The target was a polyketide synthase from Mycobacteriales, possibly a single domain of it, with this sequence: MFKRRRAEGGRPPLTAAVLHGWLVEQIAERVNCSPADIDSAQPFENYGLDSRAAVQLSGKLEKLVEQRLSPAILFEYQTIDDLTVHLADRLQLSAR

The starting binder was a nanobody (VHH): QVQLQESGGGLVQAGGSLRLSCAKSGRSSSVNAMGWFRQAPGKEREFVAAIRLSSGNTNYADSVKGRFTILRDKGMNTAYLQMNSLEPEDTAVYYCAAGEYVIRKESFWKFWGQGTQVTVSS

Structure prediction before any mutation:
């Protein structure tokens, strides 16, 4: 999978929890709220994420996971929770 | 400017049902969500349910899931809260709100109704 991450400048490897938290932070920044105010089980669309913003976020997500992703991935997995479950399985991420 | 008017509150026995309505009038380009909050005596106002007007996507507080249903009309002028299996703990003033996003924190909702009392007797 992506087992080469241990070599980068002291950053811990990507986990499902880190991915989930990162997605929460991206949405919180977009709506200008605290991460604690984000409901990770509701659709991105409820936070006003339009198609352009979804494509931009998928690009940032590609950089985070260091793999190519479909630009449509946020339309296929429409909540932070669903997207996290999908990528954790696909990338074989540890839970923590 | 947007105005919201609630109706349908009242007294109901535990286990009963009640349907609240909220009529939205006026215009604002930033409104694409309607929701319900409630405030019991001595408590903070809390989120109940919300709906995205354009899509119909919903969000519910955990305490009401499976018992309450939020609906919208096709004209996007009215939101409804169908409340089933009511308990005394549901007793509160219910407020309609309108805003841009479906988000639980009340400070993000721009427009508010005057409230309608729901009282659930045991």
């Amino acid at each position: 999978m992506f087992k080469r991450r241990r070599a980068e400048g002291g950053r811990p490897p990507l986990t499902a929890a880190v991915l989930h938290g990162w997605l929460v932070e991206q949405i919180a920044e977009r709506v200008n709220c605290s991460p604690a105010d984000i409901d990770s089980a509701q659709p991105f669309e409820n936070y006003g994420l339009d198609s352009r913003a979804a494509v931009q976020l998928s690009g940032k997500l590609e950089k985070l996971v260091e793999q190519r992703l479909s630009p449509a991935i946020l339309f296929e997995y429409q909540t932070i929770d669903d997207l996290t479950v999908h990528l954790a399985d696909r990338l074989q991420l540890s839970a923590r | 400017q947007v105005q919201l008017q609630e109706s349908g509150g009242g007294l109901v026995q535990a286990g009963g049902s009640l349907r609240l309505s909220c009529a939205k009038s006026g215009r604002s380009s930033s409104v694409n969500a309607m929701g319900w909050f409630r405030q019991a005596p001595g408590k903070e106002r809390e989120f109940v349910a919300a709906i995205r007007l354009s899509s119909g996507n919903t969000n519910y507080a955990d305490s009401v899931k499976g018992r309450f249903t939020i609906l919208r009309d096709k004209g996007m002028n009215t939101a409804y809260l169908q409340m089933n299996s009511l308990e005394p703990e549901d007793t509160a003033v219910y407020y309609c709100a309108a805003g841009e996003y479906v988000i639980r924190k009340e400070s993000f909702w721009k427009f508010w109704g005057q409230g309608t009392q729901v009282t659930v007797s045991s």

Residues are numbered sequentially along each chain, not by an antibody scheme. The structures were modelled, so every effect on binding is a prediction rather than a measurement.

The site spanned helices and loops between the target's Arg30 and Gly48. The binder's CDR2 loop faced the polar side chains of the target's Asp39, Gln42, Glu45 and Asn46. Its CDR3 loop covered the target's Val31, Cys33 and Tyr47 and formed salt bridges with Asp37 and Asp39. Every edit was to the binder, and the contact partners named below are the target's unless marked otherwise.

The first variant combined p.Val102Ala and p.Phe108His in CDR3. Val102 had hydrogen-bonded through its backbone to Gln42 and Asn46 and rested against Asn46, while Phe108 lay on the target's Asn32 and Cys33. For this binder, the pair was predicted to hinder binding. No reliable pose emerged. Alanine may have offered too little packing surface, but the histidine could also have contributed.

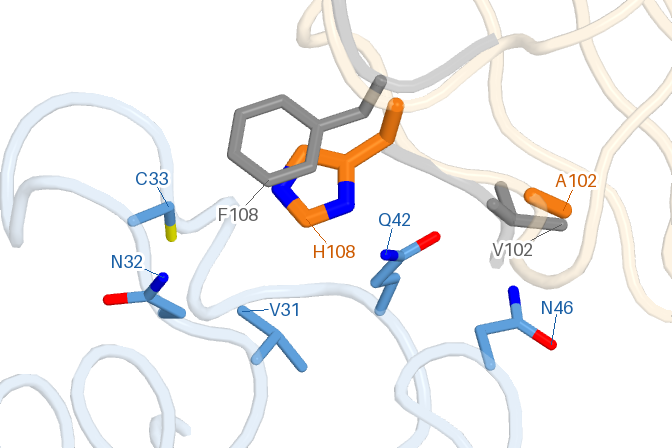
The edits p.Val102Ala and p.Phe108His are laid onto the earlier pose near Asn32, Cys33, Gln42 and Asn46, with old side chains gray, new ones orange and target residues blue. Only one of the repeated predictions is pictured each time, with dashes for its possible hydrogen bonds; some don't hold up in repeat predictions, and the text doesn't count them.

Next came p.Arg52Ile in CDR2. Arg52 had formed a salt bridge and a backbone-directed hydrogen bond with Glu45, and leaned on Glu45 and Asn46. With this edit, the binder was expected to hold the target about as tightly as the starting design. Ile52 touched only Asn46, and the binder's Val102 shifted its packing from Asn46 to Gln42. The salt bridge seemed dispensable, perhaps because water competes for exposed charges. The edit was not kept.

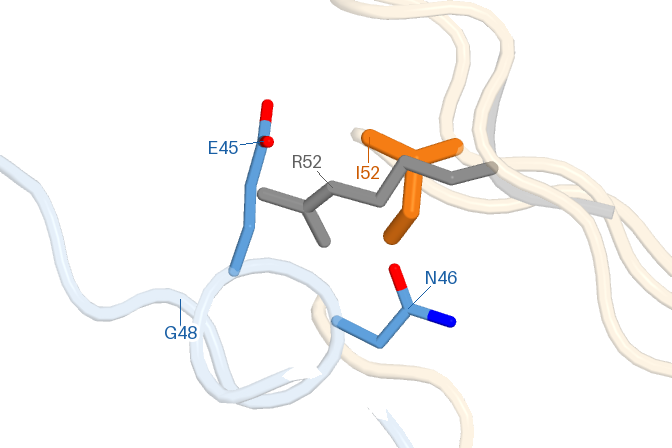
The edit p.Arg52Ile is shown beside Glu45, Asn46 and Gly48.

The edit p.Phe108Gln replaced the ring lying on the target's Asn32 and Cys33. In the modelled complex, it was an affinity-enhancing change, and it was carried forward. Gln108 retained only the Cys33 contact, so the contacts did not explain the gain. A polar side chain may simply suit this spot better.

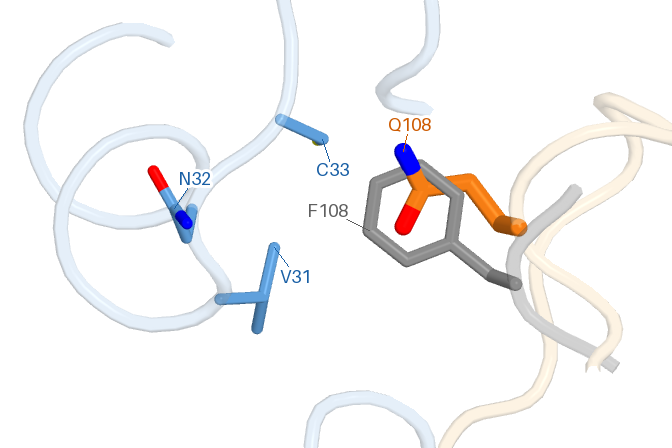
The edit p.Phe108Gln is shown beside the target's Val31, Asn32 and Cys33.

The following variant joined p.Glu100Arg and p.Val102Ile in CDR3. Glu100 had no lasting target contact, whereas Val102 supplied backbone bonds to Gln42 and Asn46. Together, the edits were predicted to help binding, and both were kept. Ile102 preserved those bonds and packed against both residues, and the backbone of the binder's Thr58 gained a hydrogen bond to Asn46. Arg100 made no steady contact. Fuller packing or a more positive charge near an acidic site could each have helped.

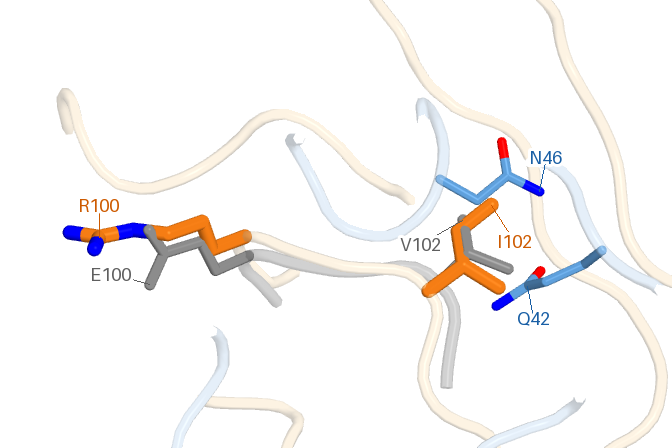
The edits p.Val102Ile and p.Glu100Arg are shown with Gln42 and Asn46.

Then p.Asn32Leu in CDR1 was paired with p.Asn57Ser in CDR2. The binder's Asn32 had no steady partner, and Asn57 hydrogen-bonded to Glu45. This variant was computed to bind more tightly and became the best design so far. Ser57 sat against Glu45 and hydrogen-bonded to both Glu45 and Asn46, while the binder's Arg52 gave up its salt bridge and packing with Glu45. The compact hydroxyl probably fitted well, although an indirect effect of Leu32, which made no lasting contact, could not be excluded.

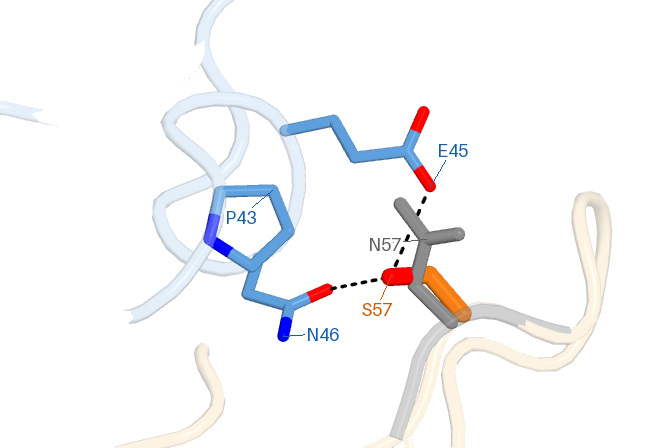
The edit p.Asn57Ser is shown beside Pro43, Glu45 and Asn46.

Another variant carried p.Asn59Asp and p.Ile102Tyr. Asn59, in CDR2, had hydrogen-bonded to Asp39 and Gln42, and Ile102 lay against Asn46, its backbone bonded to Gln42 and Asn46. In the model, this was a strongly affinity-reducing change. The binder had no dependable placement. Aspartate would face the like charge of Asp39, and tyrosine might crowd the backbone bonds, so either could have been responsible.

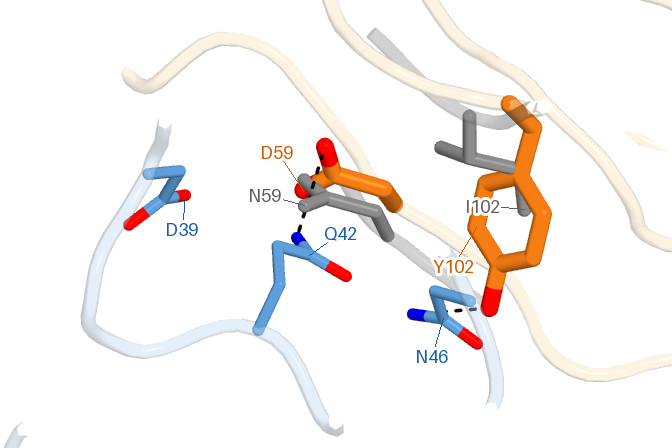
The edits p.Ile102Tyr and p.Asn59Asp are shown with Asp39, Gln42 and Asn46.

The single edit p.Ser57Ile removed the hydroxyl that bonded to Glu45 and Asn46. It was predicted to hinder binding severely, and the complex could not be modelled with confidence. Isoleucine's branched side chain cannot hydrogen-bond, and probably intruded between groups that needed a polar partner.

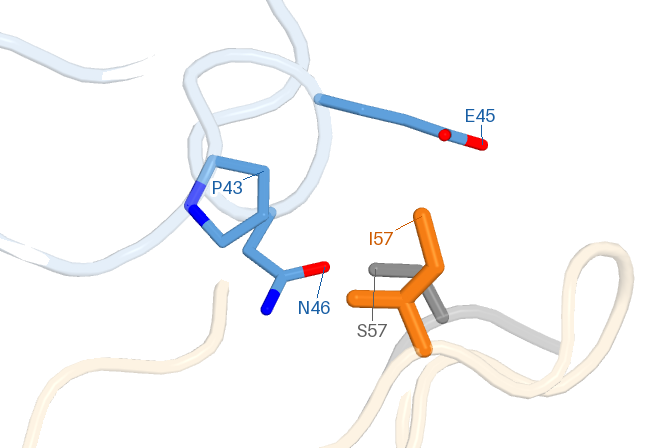
The edit p.Ser57Ile is shown beside Pro43, Glu45 and Asn46.

In CDR3, p.Tyr101Asp replaced a ring that spread across Val31, Tyr47 and Gly48. The resulting binder was expected to bind far more loosely. Its pose was uncertain, but a short, charged side chain would plausibly leave this largely nonpolar patch uncovered while adding negative charge near an acidic site.

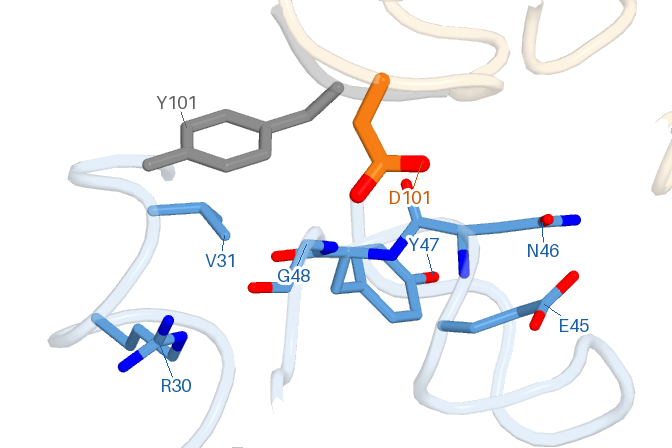
The edit p.Tyr101Asp is laid onto the earlier pose near Val31, Tyr47 and Gly48.

The edits p.Ser57His and p.Arg104Asn altered the serine bonded to Glu45 and Asn46 and the CDR3 arginine salt-bridged to Asp39. The computed result was a large reduction in affinity. His57 held Glu45 but not Asn46, and Asn104 only grazed Asp39 and Gln42. The binder's Asn59 also lost its bond to Asp39. A restored salt bridge from the binder's Arg52 to Glu45 and new packing of its Ile103 on Asp37 apparently could not compensate.

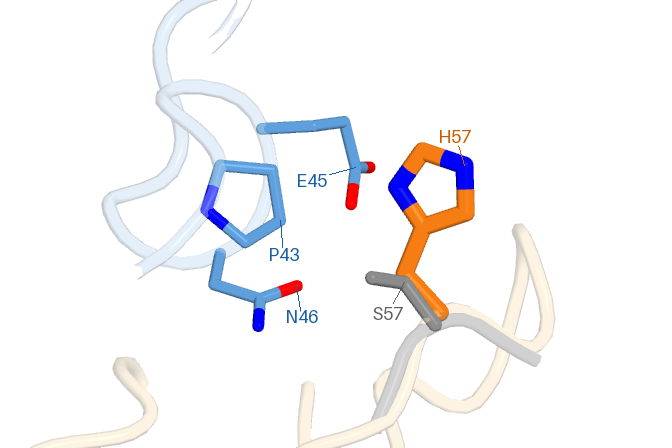
The edit p.Ser57His is shown beside Pro43, Glu45 and Asn46.

The pair p.Ile102Val and p.Gln108Phe restored two starting residues. Ile102 had bonded to Gln42 and Asn46 and packed on the latter, while Gln108 by now only brushed the target's Val31, Asn32 and Cys33. The reversal was predicted to hinder binding greatly. Val102 kept the same contacts and Phe108 lay on Cys33. The binder's Lys105 gained a salt bridge to Asp37, but packing was lost on Asn46, Gly48 and Val31 from its Arg52, Tyr101 and Ile103, respectively. The edits may have subtly reseated the loops.

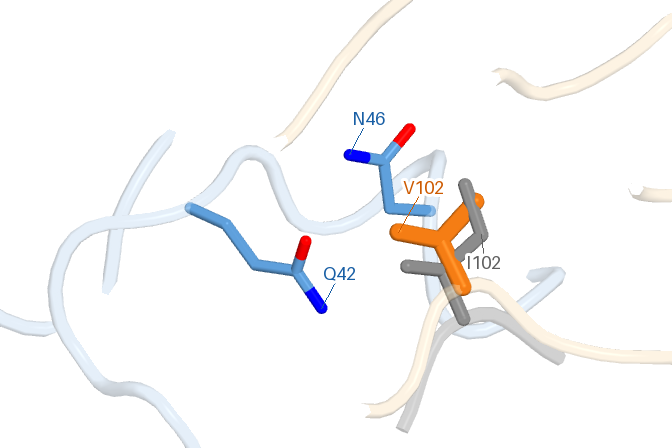
The edit p.Ile102Val is shown beside Gln42 and Asn46.

Neighbouring CDR3 residues changed in p.Ile102Thr and p.Ile103Lys. Ile102 had lain against Asn46, and Ile103 nestled among Val31, Cys33 and Tyr47. This variant was modelled as binding much more loosely, with no trustworthy pose. Burying lysine's charge in a nonpolar patch would be costly, though threonine's smaller, more polar surface may have mattered too.

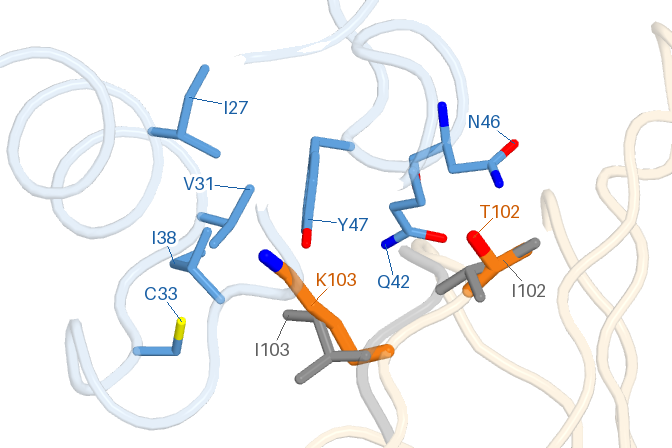
The edits p.Ile103Lys and p.Ile102Thr are laid onto the earlier pose near Val31, Cys33, Gln42, Asn46 and Tyr47.

A further variant coupled p.Ser57His with p.Gln108Met, changing the serine at Glu45 and Asn46 and the glutamine that skimmed Val31 through Cys33. It was predicted to be a sharply affinity-reducing change. His57 packed on Pro43 and Glu45 and bonded to Glu45, and Met108 touched Cys33. However, the binder's positions 52, 57 and 58 all lost contacts with Asn46. The bulkier histidine may have displaced CDR2, though its effect was not isolated.

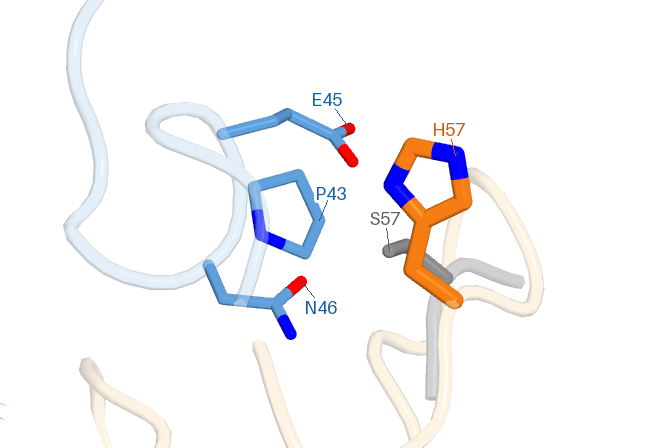
The edit p.Ser57His is shown with Pro43, Glu45 and Asn46.

Next, p.Tyr101Arg accompanied p.Ile102Val, changing the ring over Val31, Tyr47 and Gly48 and the isoleucine against Asn46. The combination was expected to hinder binding. Arg101 still lay along Val31 and Tyr47 and hydrogen-bonded to the Tyr47 backbone, but no longer covered Gly48. Val102 preserved the earlier contacts. A flexible chain was probably an incomplete substitute for a flat ring, and the smaller valine may have added to the loss.

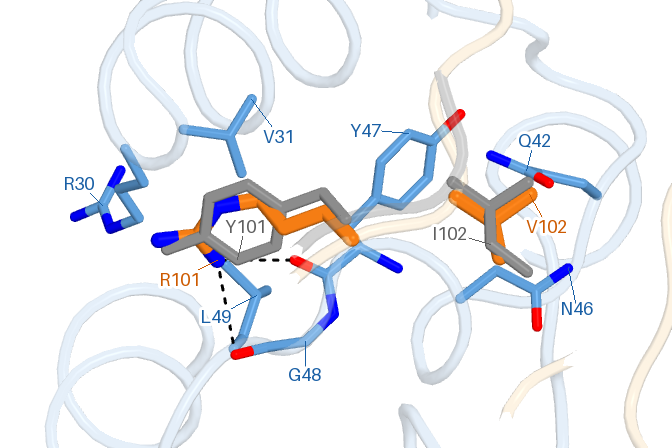
The edits p.Tyr101Arg and p.Ile102Val are shown with Val31, Gln42, Asn46, Tyr47 and Gly48.

The edit p.Lys105Asp reversed the charge of a CDR3 residue resting on Asp37. With it, the binder was predicted to bind more loosely. Asp105 sat close to Asp37, making repulsion between the carboxylates the likely cause.

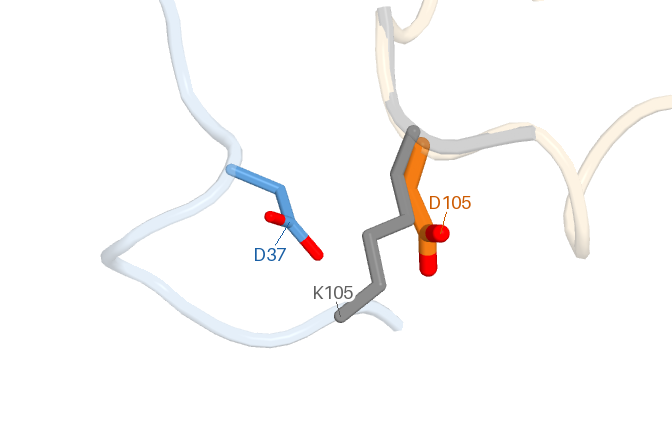
The edit p.Lys105Asp is shown beside Asp37.

Glutamines entered through p.Thr58Gln and p.Tyr101Gln. Thr58 had bonded to Asn46 through its backbone, and Tyr101 covered Val31, Tyr47 and Gly48. In the modelled complex, this was an affinity-reducing change. Gln58 kept the backbone bond, while Gln101 reached Val31 and Tyr47 but missed Gly48. That echoed the arginine variant and suggested, without proving, that the missing ring was responsible.

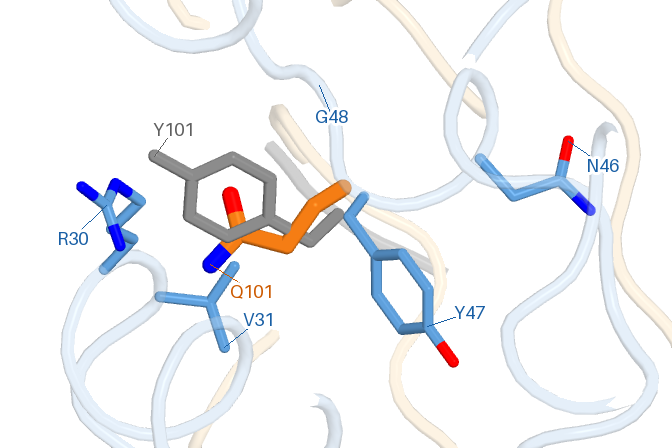
The edit p.Tyr101Gln is shown beside Val31, Tyr47 and Gly48.

Within CDR2, p.Arg52Lys was combined with p.Ser57Gln. Arg52 had bonded to the Glu45 backbone and leaned on Asn46, and Ser57 bonded to both residues. The pair was computed to hinder binding badly, and no convincing pose was found. Since position 52 had tolerated isoleucine, the longer side chain at 57 was the likelier cause.

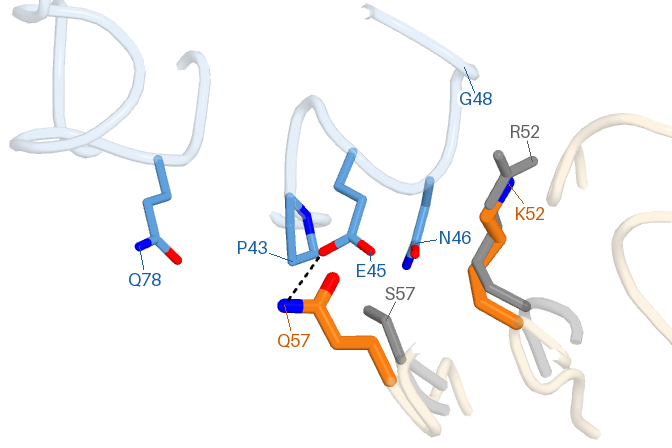
The edits p.Ser57Gln and p.Arg52Lys are shown with Pro43, Glu45, Asn46 and Gly48.

The edit p.Arg52Ile then returned, now in a binder whose arginine bonded to the Glu45 backbone and touched Asn46 without a salt bridge. It was predicted to bind much like the best design so far, and was not kept. Ile52 retained the Asn46 packing, while the binder's Ile102 gained packing on Gln42 and its Lys105 a salt bridge to Asp37. These may have offset the lost hydrogen bond.

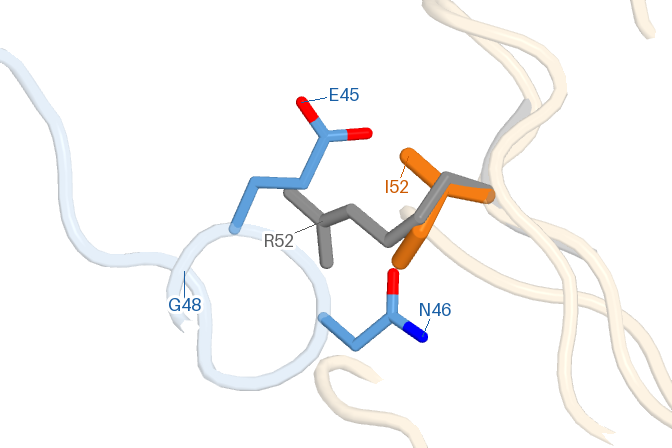
The edit p.Arg52Ile is shown with Glu45, Asn46 and Gly48.

The edits p.Ser57Gly and p.Ile103Leu removed the hydroxyl serving Glu45 and Asn46 and reshaped the side chain among Val31, Cys33 and Tyr47. The prediction was a large drop in affinity. Gly57 scarcely reached Glu45 and Asn46, and Leu103 packed only on Tyr47. Both losses probably counted, despite a renewed salt bridge from the binder's Arg52 to Glu45 and packing of its Ile102 on Gln42.

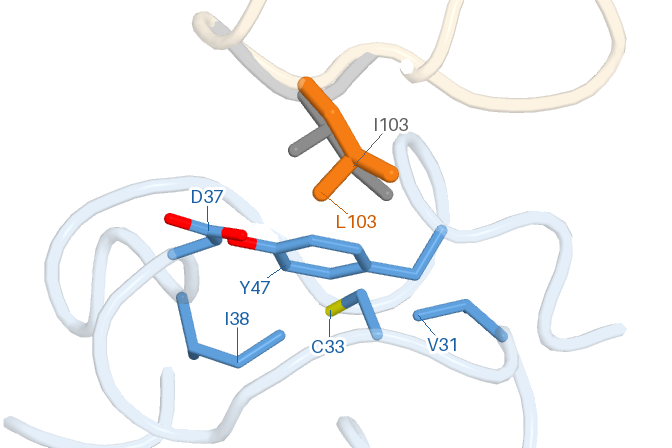
The edit p.Ile103Leu is shown beside Val31, Cys33 and Tyr47.

The overall best design carried p.Asn32Leu, p.Asn57Ser, p.Glu100Arg, p.Val102Ile and p.Phe108Gln. It had a confidently modelled interface and was predicted to bind far better than the start.

Its sequence was: QVQLQESGGGLVQAGGSLRLSCAKSGRSSSVLAMGWFRQAPGKEREFVAAIRLSSGSTNYADSVKGRFTILRDKGMNTAYLQMNSLEPEDTAVYYCAAGRYIIRKESQWKFWGQGTQVTVSS

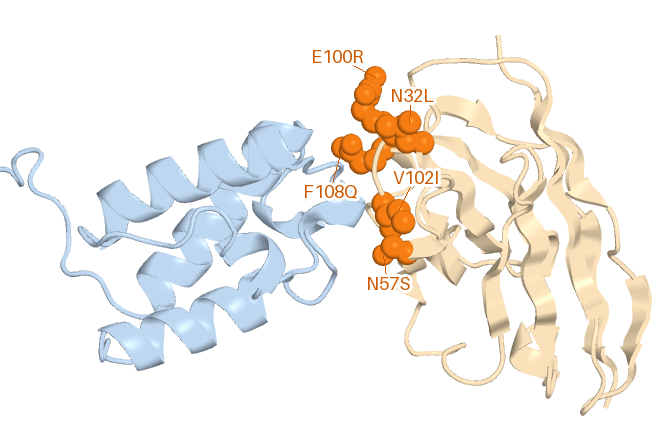
The whole final complex is shown with the target pale blue, the binder pale orange and the side chains that differ from the start as orange spheres.

For this target, the predictions favored a nonpolar CDR3 core with polar and basic residues around it. In the core, they favored a tyrosine ring at binder position 101 over Val31, Tyr47 and Gly48, isoleucine at 102 with its backbone bonded to Gln42 and Asn46, and isoleucine at 103 among Val31, Cys33 and Tyr47. The evidence for both isoleucines came only from paired edits.

In CDR2, they favored a small hydrogen-bonding serine at 57 for Glu45 and Asn46, supported by the binder's Ser55, the Thr58 backbone and Asn59. The binder's Arg104 and Lys105 complemented Asp39 and Asp37. Position 52 accepted arginine or isoleucine, and 108 did better with glutamine than phenylalanine. The predictions argued against acidic residues facing the target's aspartates, against bulk or a missing hydrogen-bonding group at 57, and against charged or small polar replacements at 101 to 103.